Student: The target is a pentapeptide repeat-containing protein from Cyanophyceae: MNWNQILERYTAGDRDFHGMDFAQAKLSNADLEDVNLSDSDLSRSSLGRANLRHANLSGANLHGADLCHADLQGADLRGADLRGALLLRANLTGANLENADLRWASLTEASPIDLDLSHSQVDRTILPKGFCSNG

The starting antibody Fv is: VH: QVQLQQSGPELVRPGVSVKISCKGSGHTFTKSAIHWVRQSHVKSLEWIGVIGTYKGKTNYNQRFKGKATMTVDKSSSTAYLELARLTSEDSAIYYCSRMHGRRGVITRYWGQGTTLTVSS VL: DIMLTQSPLSLPVSLGDQASISCRSSQGLQLSNGYIYLEWYLQKPGQSPKLLIYKASNRFSGVPDRFSGSGSGTDFILKISRVEAEDLGVYYCFQYFEAPYTFGGGTKLEIK

Folding the sequences together gives this model.
């Protein structure tokens, strides 16, 4: 499936895009609430300001993705590859980041400010308060 | 179980417009897609279009552009289909169908249908 | 537009028989990950259509296991392993691979 078809299918009620190739997709401001993007390739995609509330992104490749201002409330990010991802002011309230790889990611001003990263991989990660993790 | 309640049958003269309603019941209406489908004796089932219940984004079958207008009202959990400039060829049963998927689990329910009769 | 051609148009059966209904698409309905955008519906007399099978082979919740869907490419089959009286009606295939979405012409399952 071509990434430009995802929005048409979402409008038609389809929510299942498991394992699809959306590398470099241009999905800024997209409404993708409740979507299943598990195990998909979203590397280097533009997802700024996207609505991803309650999305299943488990195991997704989000390497280098732009998620600035994205709404990830209640999203499942278990085992997701977020290396180098930009999450400036993203909403991660209630998101599950267990086993997510956040090395070199930036979470500057992401919500919640006390985001639990204890079960995630961090190294040179900019934390919500702006501190850089030392891994 | 019926989760979509449509408005009652309509008997109308040619040339007028009619507006059919489709009200969600029993669960939230939002974050769904509402498909409109008509069923005539001649052409059986035809897809008219789809409307997303969140922002009202539409996709129309080209054959119904100018004939059909779909809208939603989130506050009343109701979708509407307006049919313009009716002719006897528009006589059919009109259905709404709610498509909802969450994390890959699909749910599809249909309203009971609204019979439209356009007198010749 | 994607055309769906169903056969047979009418399928007379005795109760307890196996039934097979064919749906042929003018083009493929599947994506590279194997997902197939074909559904099967049953419309009983006086009722709205009801979903039986989605993604070509998945039974919808509450649908008896005597119903099965199969197929790939352009050829799809709905099978009923042992027809019961409640199964009588008109069966439709439906594609939502590409707008405008389209239905097959229907197959009427009826008593011989």
């Amino acid at each position: 499936m071509n990434w430009n078809q995802i929005l048409e299918r979402y409008t038609a009620g389809d929510r299942d895009f498991h394992g699809m190739d959306f590398a470099q997709a241009k999905l800024s401001n997209a409404d993708l609430e409740d979507v299943n993007l598990s195990d998909s390739d979203l590397s280097r995609s533009s997802l700024g300001r996207a609505n991803l509330r309650h999305a299943n992104l488990s195991g997704a490749n989000l390497h280098g993705a732009d998620l600035c201002h994205a709404d990830l409330q209640g999203a499942d990010l278990r085992g997701a590859d977020l290396r180098g991802a930009l999450l400036l002011r993203a909403n991660l309230t209630g998101a599950n980041l267990e086993n997510a790889d956040l090395r070199w990611a930036s979470l500057t001003e992401a919500s919640p400010i006390d985001l639990d990263l204890s079960h995630s991989q961090v190294d040179r990660t900019i934390l919500p308060k702006g501190f850089c993790s030392n891994g | 179980q019926v989760q979509l309640q449509q408005s009652g049958p309509e008997l109308v003269r040619p040339g007028v417009s009619v507006k059919i309603s489709c009200k969600g019941s029993g669960h939230t209406f939002t974050k769904s897609a509402i498909h409109w489908v008509r069923q005539s004796h001649v052409k059986s089932l035809e897809w008219i279009g789809v409307i997303g219940t969140y922002k009202g984004k539409t996709n129309y079958n080209q054959r119904f552009k100018g004939k059909a207008t779909m809208t939603v009202d989130k506050s009343s959990s109701t979708a509407y289909l307006e049919l313009a400039r009716l002719t006897s060829e528009d006589s059919a049963i009109y259905y709404c169908s709610r498509m909802h998927g969450r994390r890959g689990v699909i749910t599809r329910y249909w309203g009971q249908g609204t019979t439209l009769t356009v007198s010749s | 537009d994607i055309m769906l051609t169903q056969s047979p148009l009418s399928l007379p059966v005795s109760l307890g028989d196996q039934a097979s209904i064919s749906c042929r698409s003018s083009q493929g309905l599947q994506l590279s990950n194997g997902y197939i955008y074909l559904e099967w519906y049953l419309q009983k007399p006086g009722q709205s259509p009801k979903l039986l099978i989605y993604k070509a082979s998945n039974r919808f919740s509450g649908v008896p296991d005597r119903f099965s869907g199969s197929g790939s490419g352009t050829d799809f089959i709905l099978k009923i392993s042992r027809v019961e009286a409640e199964d009588l009606g008109v069966y439709y295939c439906f594609q939502y691979f590409e707008a405008p979405y389209t239905f097959g012409g229907g197959t009427k399952l009826e008593i011989k």

Tutor: All structures and binding effects here are computed, not measured.

Student: Numbering each chain sequentially, is binding predicted to be more or less avid after light-chain A99I?

Tutor: Apparently neither, so the baseline stays. Alanine grazes target E8, whereas isoleucine packs against it. However, heavy-chain N59 loses its hydrogen bond to E8, perhaps offsetting that gain.

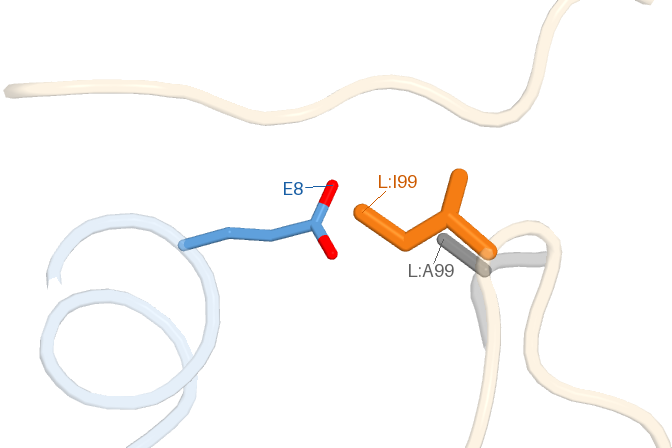
Light-chain A99I beside target E8, with the old side chain gray, the new orange and target residues blue. In every panel, a dashed line is a polar contact in that particular model; the discussion ignores those that don't recur across predictions.

Student: In the model, does heavy-chain N59R + M99Y tighten or loosen the complex?

Tutor: It loosens it. Tyrosine keeps methionine's contact with target G13 and adds a hydrogen bond to D14. But arginine loses asparagine's bond to target E8, and heavy-chain K31 loses target R15 and E33. Neither mutation can be blamed individually.

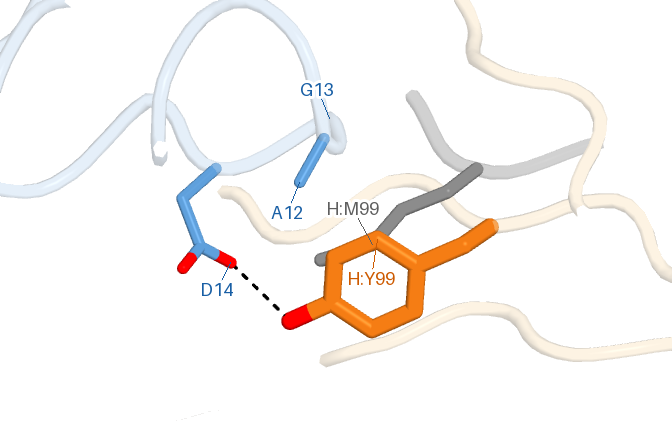
Heavy-chain M99Y with target A12, G13 and D14.

Student: Tell me if heavy-chain R102L + light-chain N33D compromises predicted binding.

Tutor: Yes, severely, and no reliable complex emerges. In the baseline, R102 salt-bridges target D34, while N33 bonds to target H18's backbone and rests against M20. Removing a positive charge and adding a negative one may suit this acidic surface poorly.

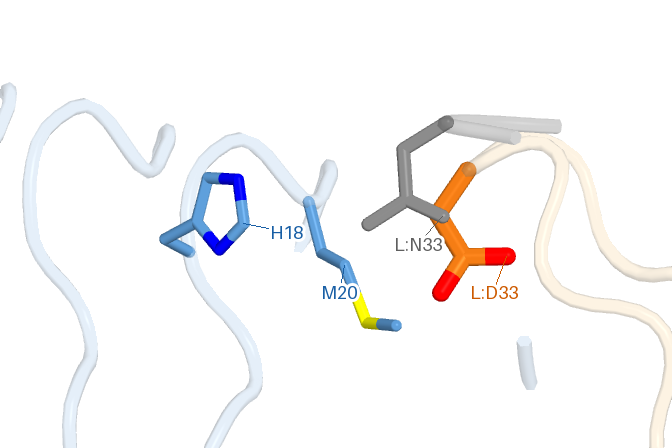
Light-chain N33D with target H18 and M20.

Student: After heavy-chain A33F, is modelled binding more or less avid?

Tutor: Far less, it seems, with no trustworthy placement. The alanine sits against target A12, as do heavy-chain H35 and V50 and light-chain Y101. That pocket probably cannot accommodate a phenyl ring.

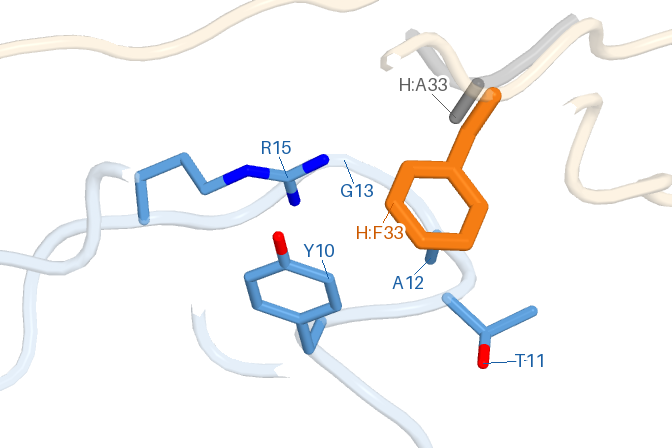
Heavy-chain A33F laid onto the earlier pose, around target T11, A12 and G13.

Student: Does heavy-chain Y54K tighten or loosen the computed complex?

Tutor: It tightens it, and becomes the baseline. Tyrosine merely lies against target D31, whereas lysine forms salt bridges with both D31 and E33. Those apparently outweigh its proximity to the positive target R53.

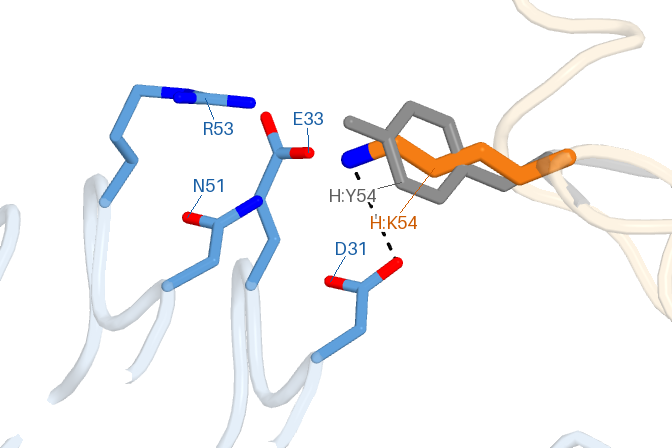
Heavy-chain Y54K with target D31, E33 and R53.

Student: Is predicted binding compromised by heavy-chain G101D + light-chain A99I?

Tutor: No, it is strengthened, and both are carried forward. Where glycine only brushes target G13 and R15, aspartate makes backbone-to-backbone hydrogen bonds with both, despite the negative D14 nearby. Heavy-chain H100 gains contact with target R15, and the isoleucine meets E8. A99I alone was neutral earlier, which hints at G101D without isolating it.

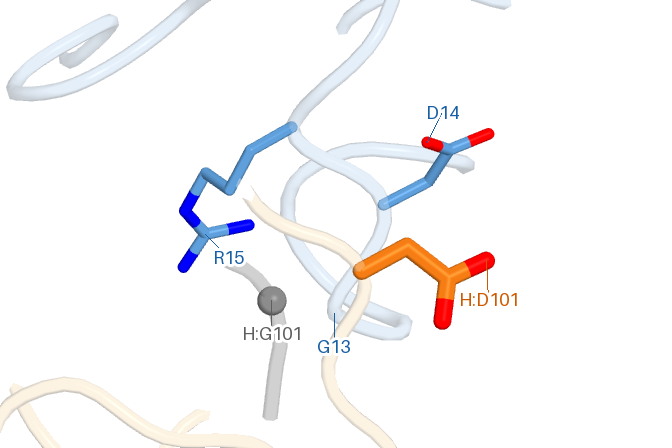
Heavy-chain G101D near target G13, D14 and R15, with the old binder laid onto the new pose.

Student: With heavy-chain R103G, should we expect more or less avid binding?

Tutor: Apparently neither, so arginine stays. Its hydrogen bond to target H54's backbone disappears, and glycine makes no lasting contact. That bond seems dispensable.

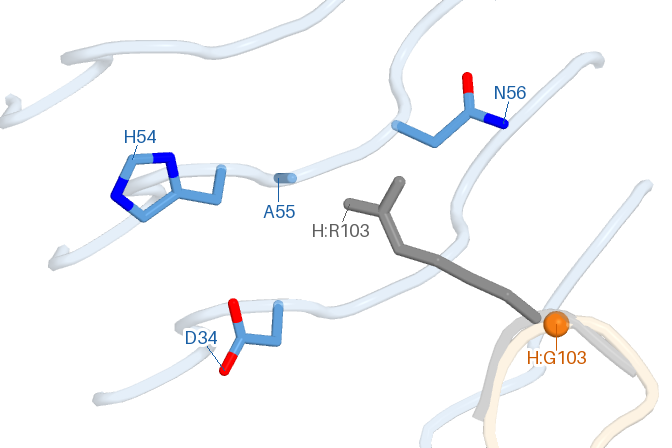
Heavy-chain R103G near target D34 and H54.

Student: Does heavy-chain K57G tighten or loosen the modelled complex?

Tutor: It loosens it. Lysine and glycine both just skim target T11, so local contacts don't explain this. Light-chain N33 loses its bond to target H18's backbone, possibly reflecting a wider shift.

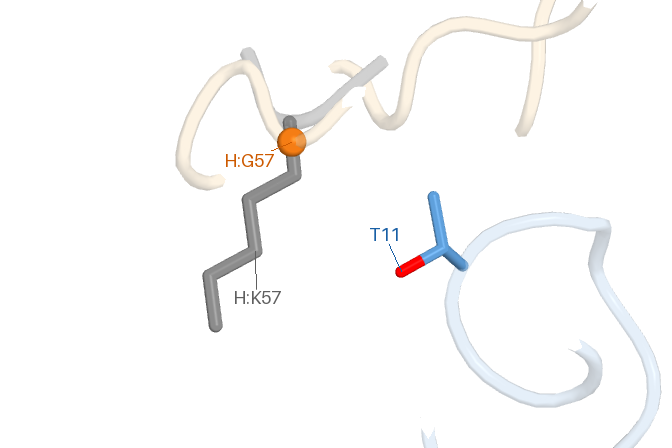
Heavy-chain K57G beside target T11.

Student: Tell me if heavy-chain D101K compromises computed binding.

Tutor: Yes, badly. The backbone bonds to target G13 and R15 give way to glancing contacts, and heavy-chain H100 leaves R15. Lysine might look attractive near target D14 and D16, but R15 is positive, and loop fit may matter more than charge.

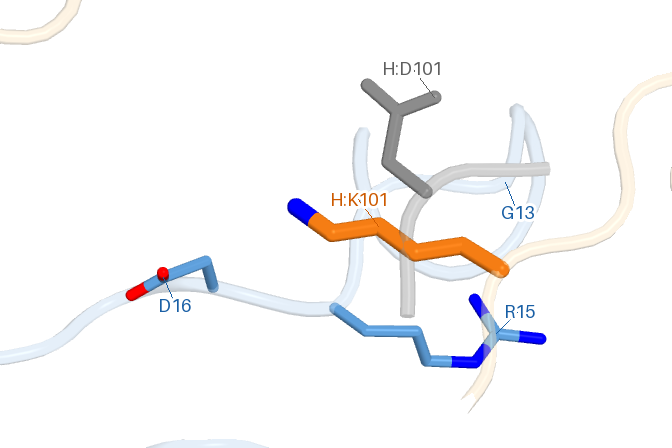
Heavy-chain D101K near target G13, R15 and D16, with the old binder laid onto the new pose.

Student: After heavy-chain R103Y, is predicted binding more or less avid?

Tutor: It looks unchanged, and the baseline stays. Arginine's bond to target H54 is exchanged for packing on N36. Heavy-chain D101 loses its backbone bonds, but new contacts may compensate, including a salt bridge from heavy-chain K31 to target D34.

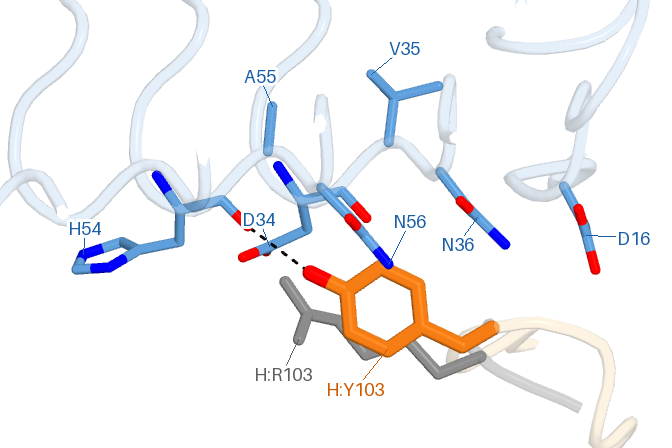
Heavy-chain R103Y with target D34, N36 and H54.

Student: Does light-chain Y35D + Y37F tighten or loosen the complex in the model?

Tutor: It loosens it. Y35 packs against and hydrogen-bonds to target D16, whereas aspartate confronts it with another negative charge. Phenylalanine turns Y37's faint contact with target R9 into packing. Repulsion is the likelier cause, though the mutations aren't separated.

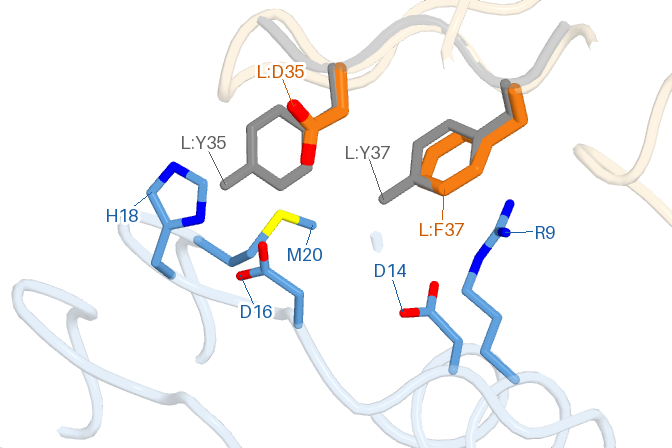
Light-chain Y35D + Y37F with target R9, D14 and D16.

Student: Does light-chain I99E compromise predicted binding?

Tutor: It does. Glutamate lies against target E8 as isoleucine does, but the two acids probably repel. Heavy-chain D101 also loses its backbone bonds to target G13 and R15.

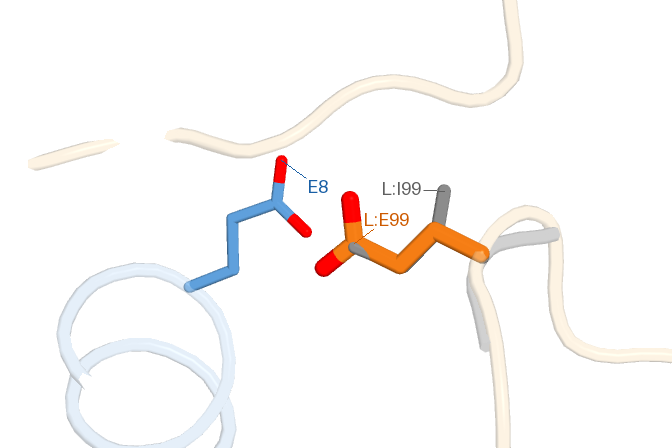
Light-chain I99E beside target E8.

Student: With heavy-chain R102K, is modelled binding more or less avid?

Tutor: More avid, it seems, making this candidate the baseline. Arginine's salt bridge to target D34 goes, and lysine only grazes D16. The benefit looks indirect: heavy-chain K31 takes over D34, while heavy-chain D101 and R103 settle against target D14 and D16, respectively.

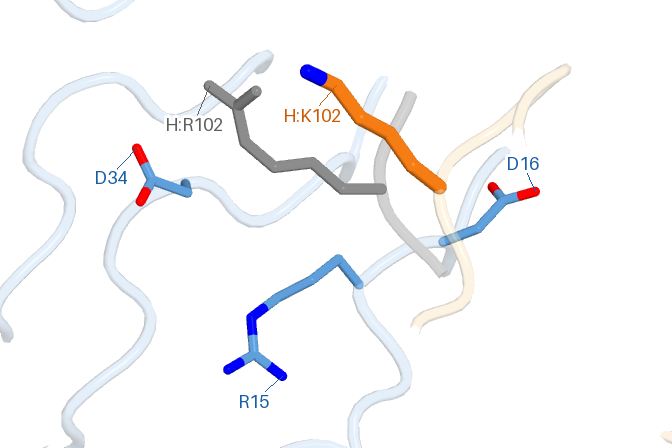
Heavy-chain R102K with target R15, D16 and D34.

Student: Does light-chain Y35H + E98Q tighten or loosen the computed complex?

Tutor: It loosens it. The shorter histidine gives up tyrosine's hydrogen bond and packing with target D16, and heavy-chain R103 loses its hold on target D16 and H18. Position 98 is marginal to target R9 either way, so I suspect Y35H, without proof.

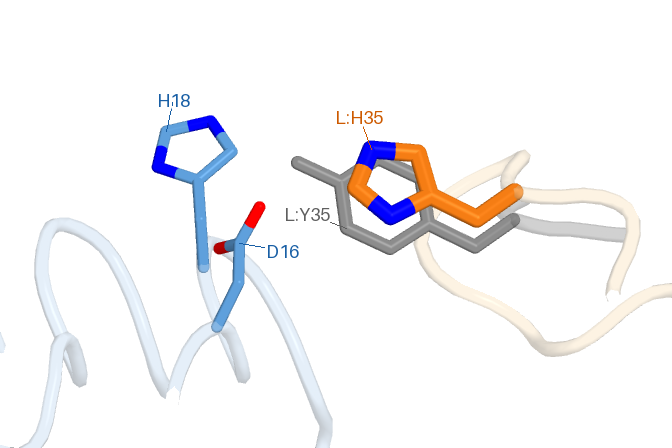
Light-chain Y35H with target D16 and H18.

Student: Tell me if heavy-chain D101T + light-chain Y96G compromises predicted binding.

Tutor: Yes, it does. Threonine bonds to target G13's backbone and leans on R15, but aspartate's paired backbone bonds are gone. Glycine also loses Y96's backbone bond to target R9. Either loss could matter.

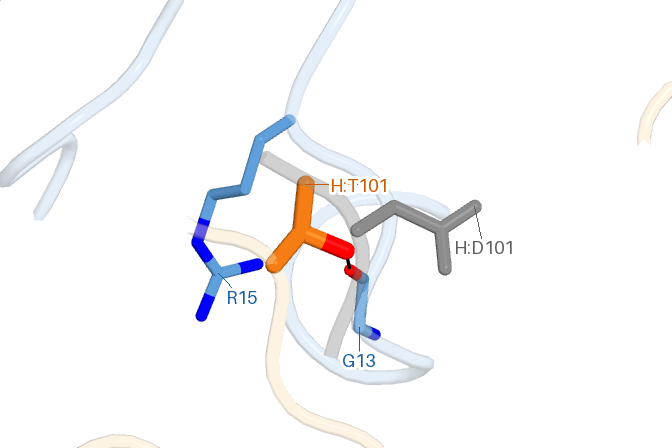
Heavy-chain D101T near target G13 and R15, with the old binder laid onto the new pose.

Student: And after heavy-chain D101T alone, is computed binding more or less avid?

Tutor: Less avid, it seems, so this mutation hurts even without Y96G. Threonine bonds only to target G13, while heavy-chain H100 loses target R15 and heavy-chain R103 loses D16 and H18. Aspartate may support the whole loop's arrangement.

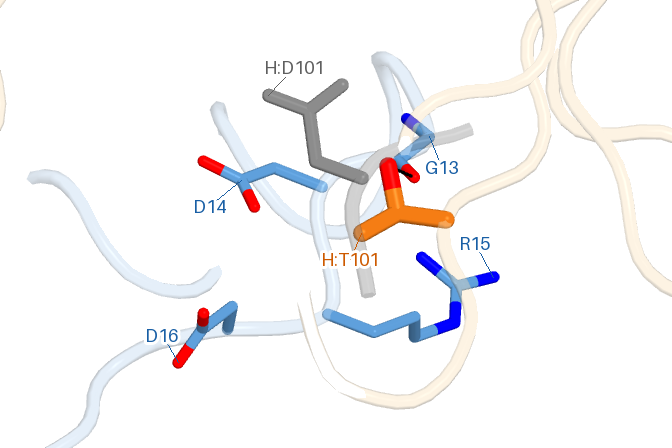
Heavy-chain D101T with target G13, D14, R15 and D16.

Student: Which design comes out best?

Tutor: The one with heavy-chain Y54K + G101D + R102K and light-chain A99I, predicted to bind far better than the start: VH: QVQLQQSGPELVRPGVSVKISCKGSGHTFTKSAIHWVRQSHVKSLEWIGVIGTKKGKTNYNQRFKGKATMTVDKSSSTAYLELARLTSEDSAIYYCSRMHDKRGVITRYWGQGTTLTVSS VL: DIMLTQSPLSLPVSLGDQASISCRSSQGLQLSNGYIYLEWYLQKPGQSPKLLIYKASNRFSGVPDRFSGSGSGTDFILKISRVEAEDLGVYYCFQYFEIPYTFGGGTKLEIK

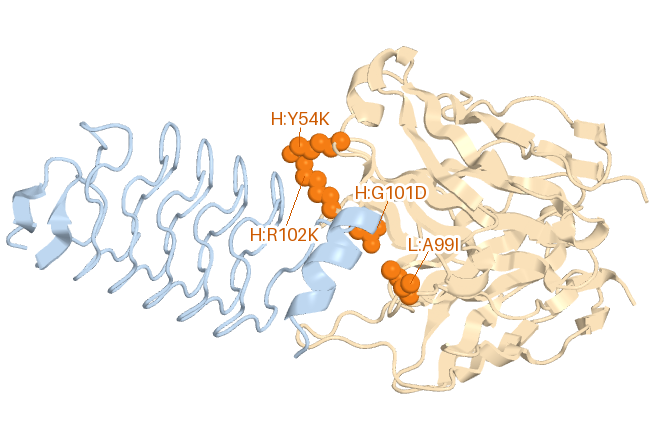
The whole final complex, with the target pale blue, the binder pale orange and mutated side chains as orange spheres.

Student: What does this target want from a binder?

Tutor: The predictions favor lysines at heavy-chain 31, 54 and 55, facing the acidic target patch of D31, E33 and D34. They favor a snug pocket for target A12, with a small residue at heavy-chain 33. In the third heavy-chain binding loop, aspartate does best at 101, pairing backbones with target G13 and R15. Lysine beats arginine at 102, and 103 appears tolerant.

On the light chain, they favor Y35 against target D16 and an uncharged residue at 99 beside E8. The best model also keeps light-chain N33 bonded to target H18, and the backbones of light-chain Y96 and F97 bonded to target R9.

They argue against bulk at heavy-chain 33, glycine at heavy-chain 57, lysine or threonine at heavy-chain 101, and acids facing target E8 or D16.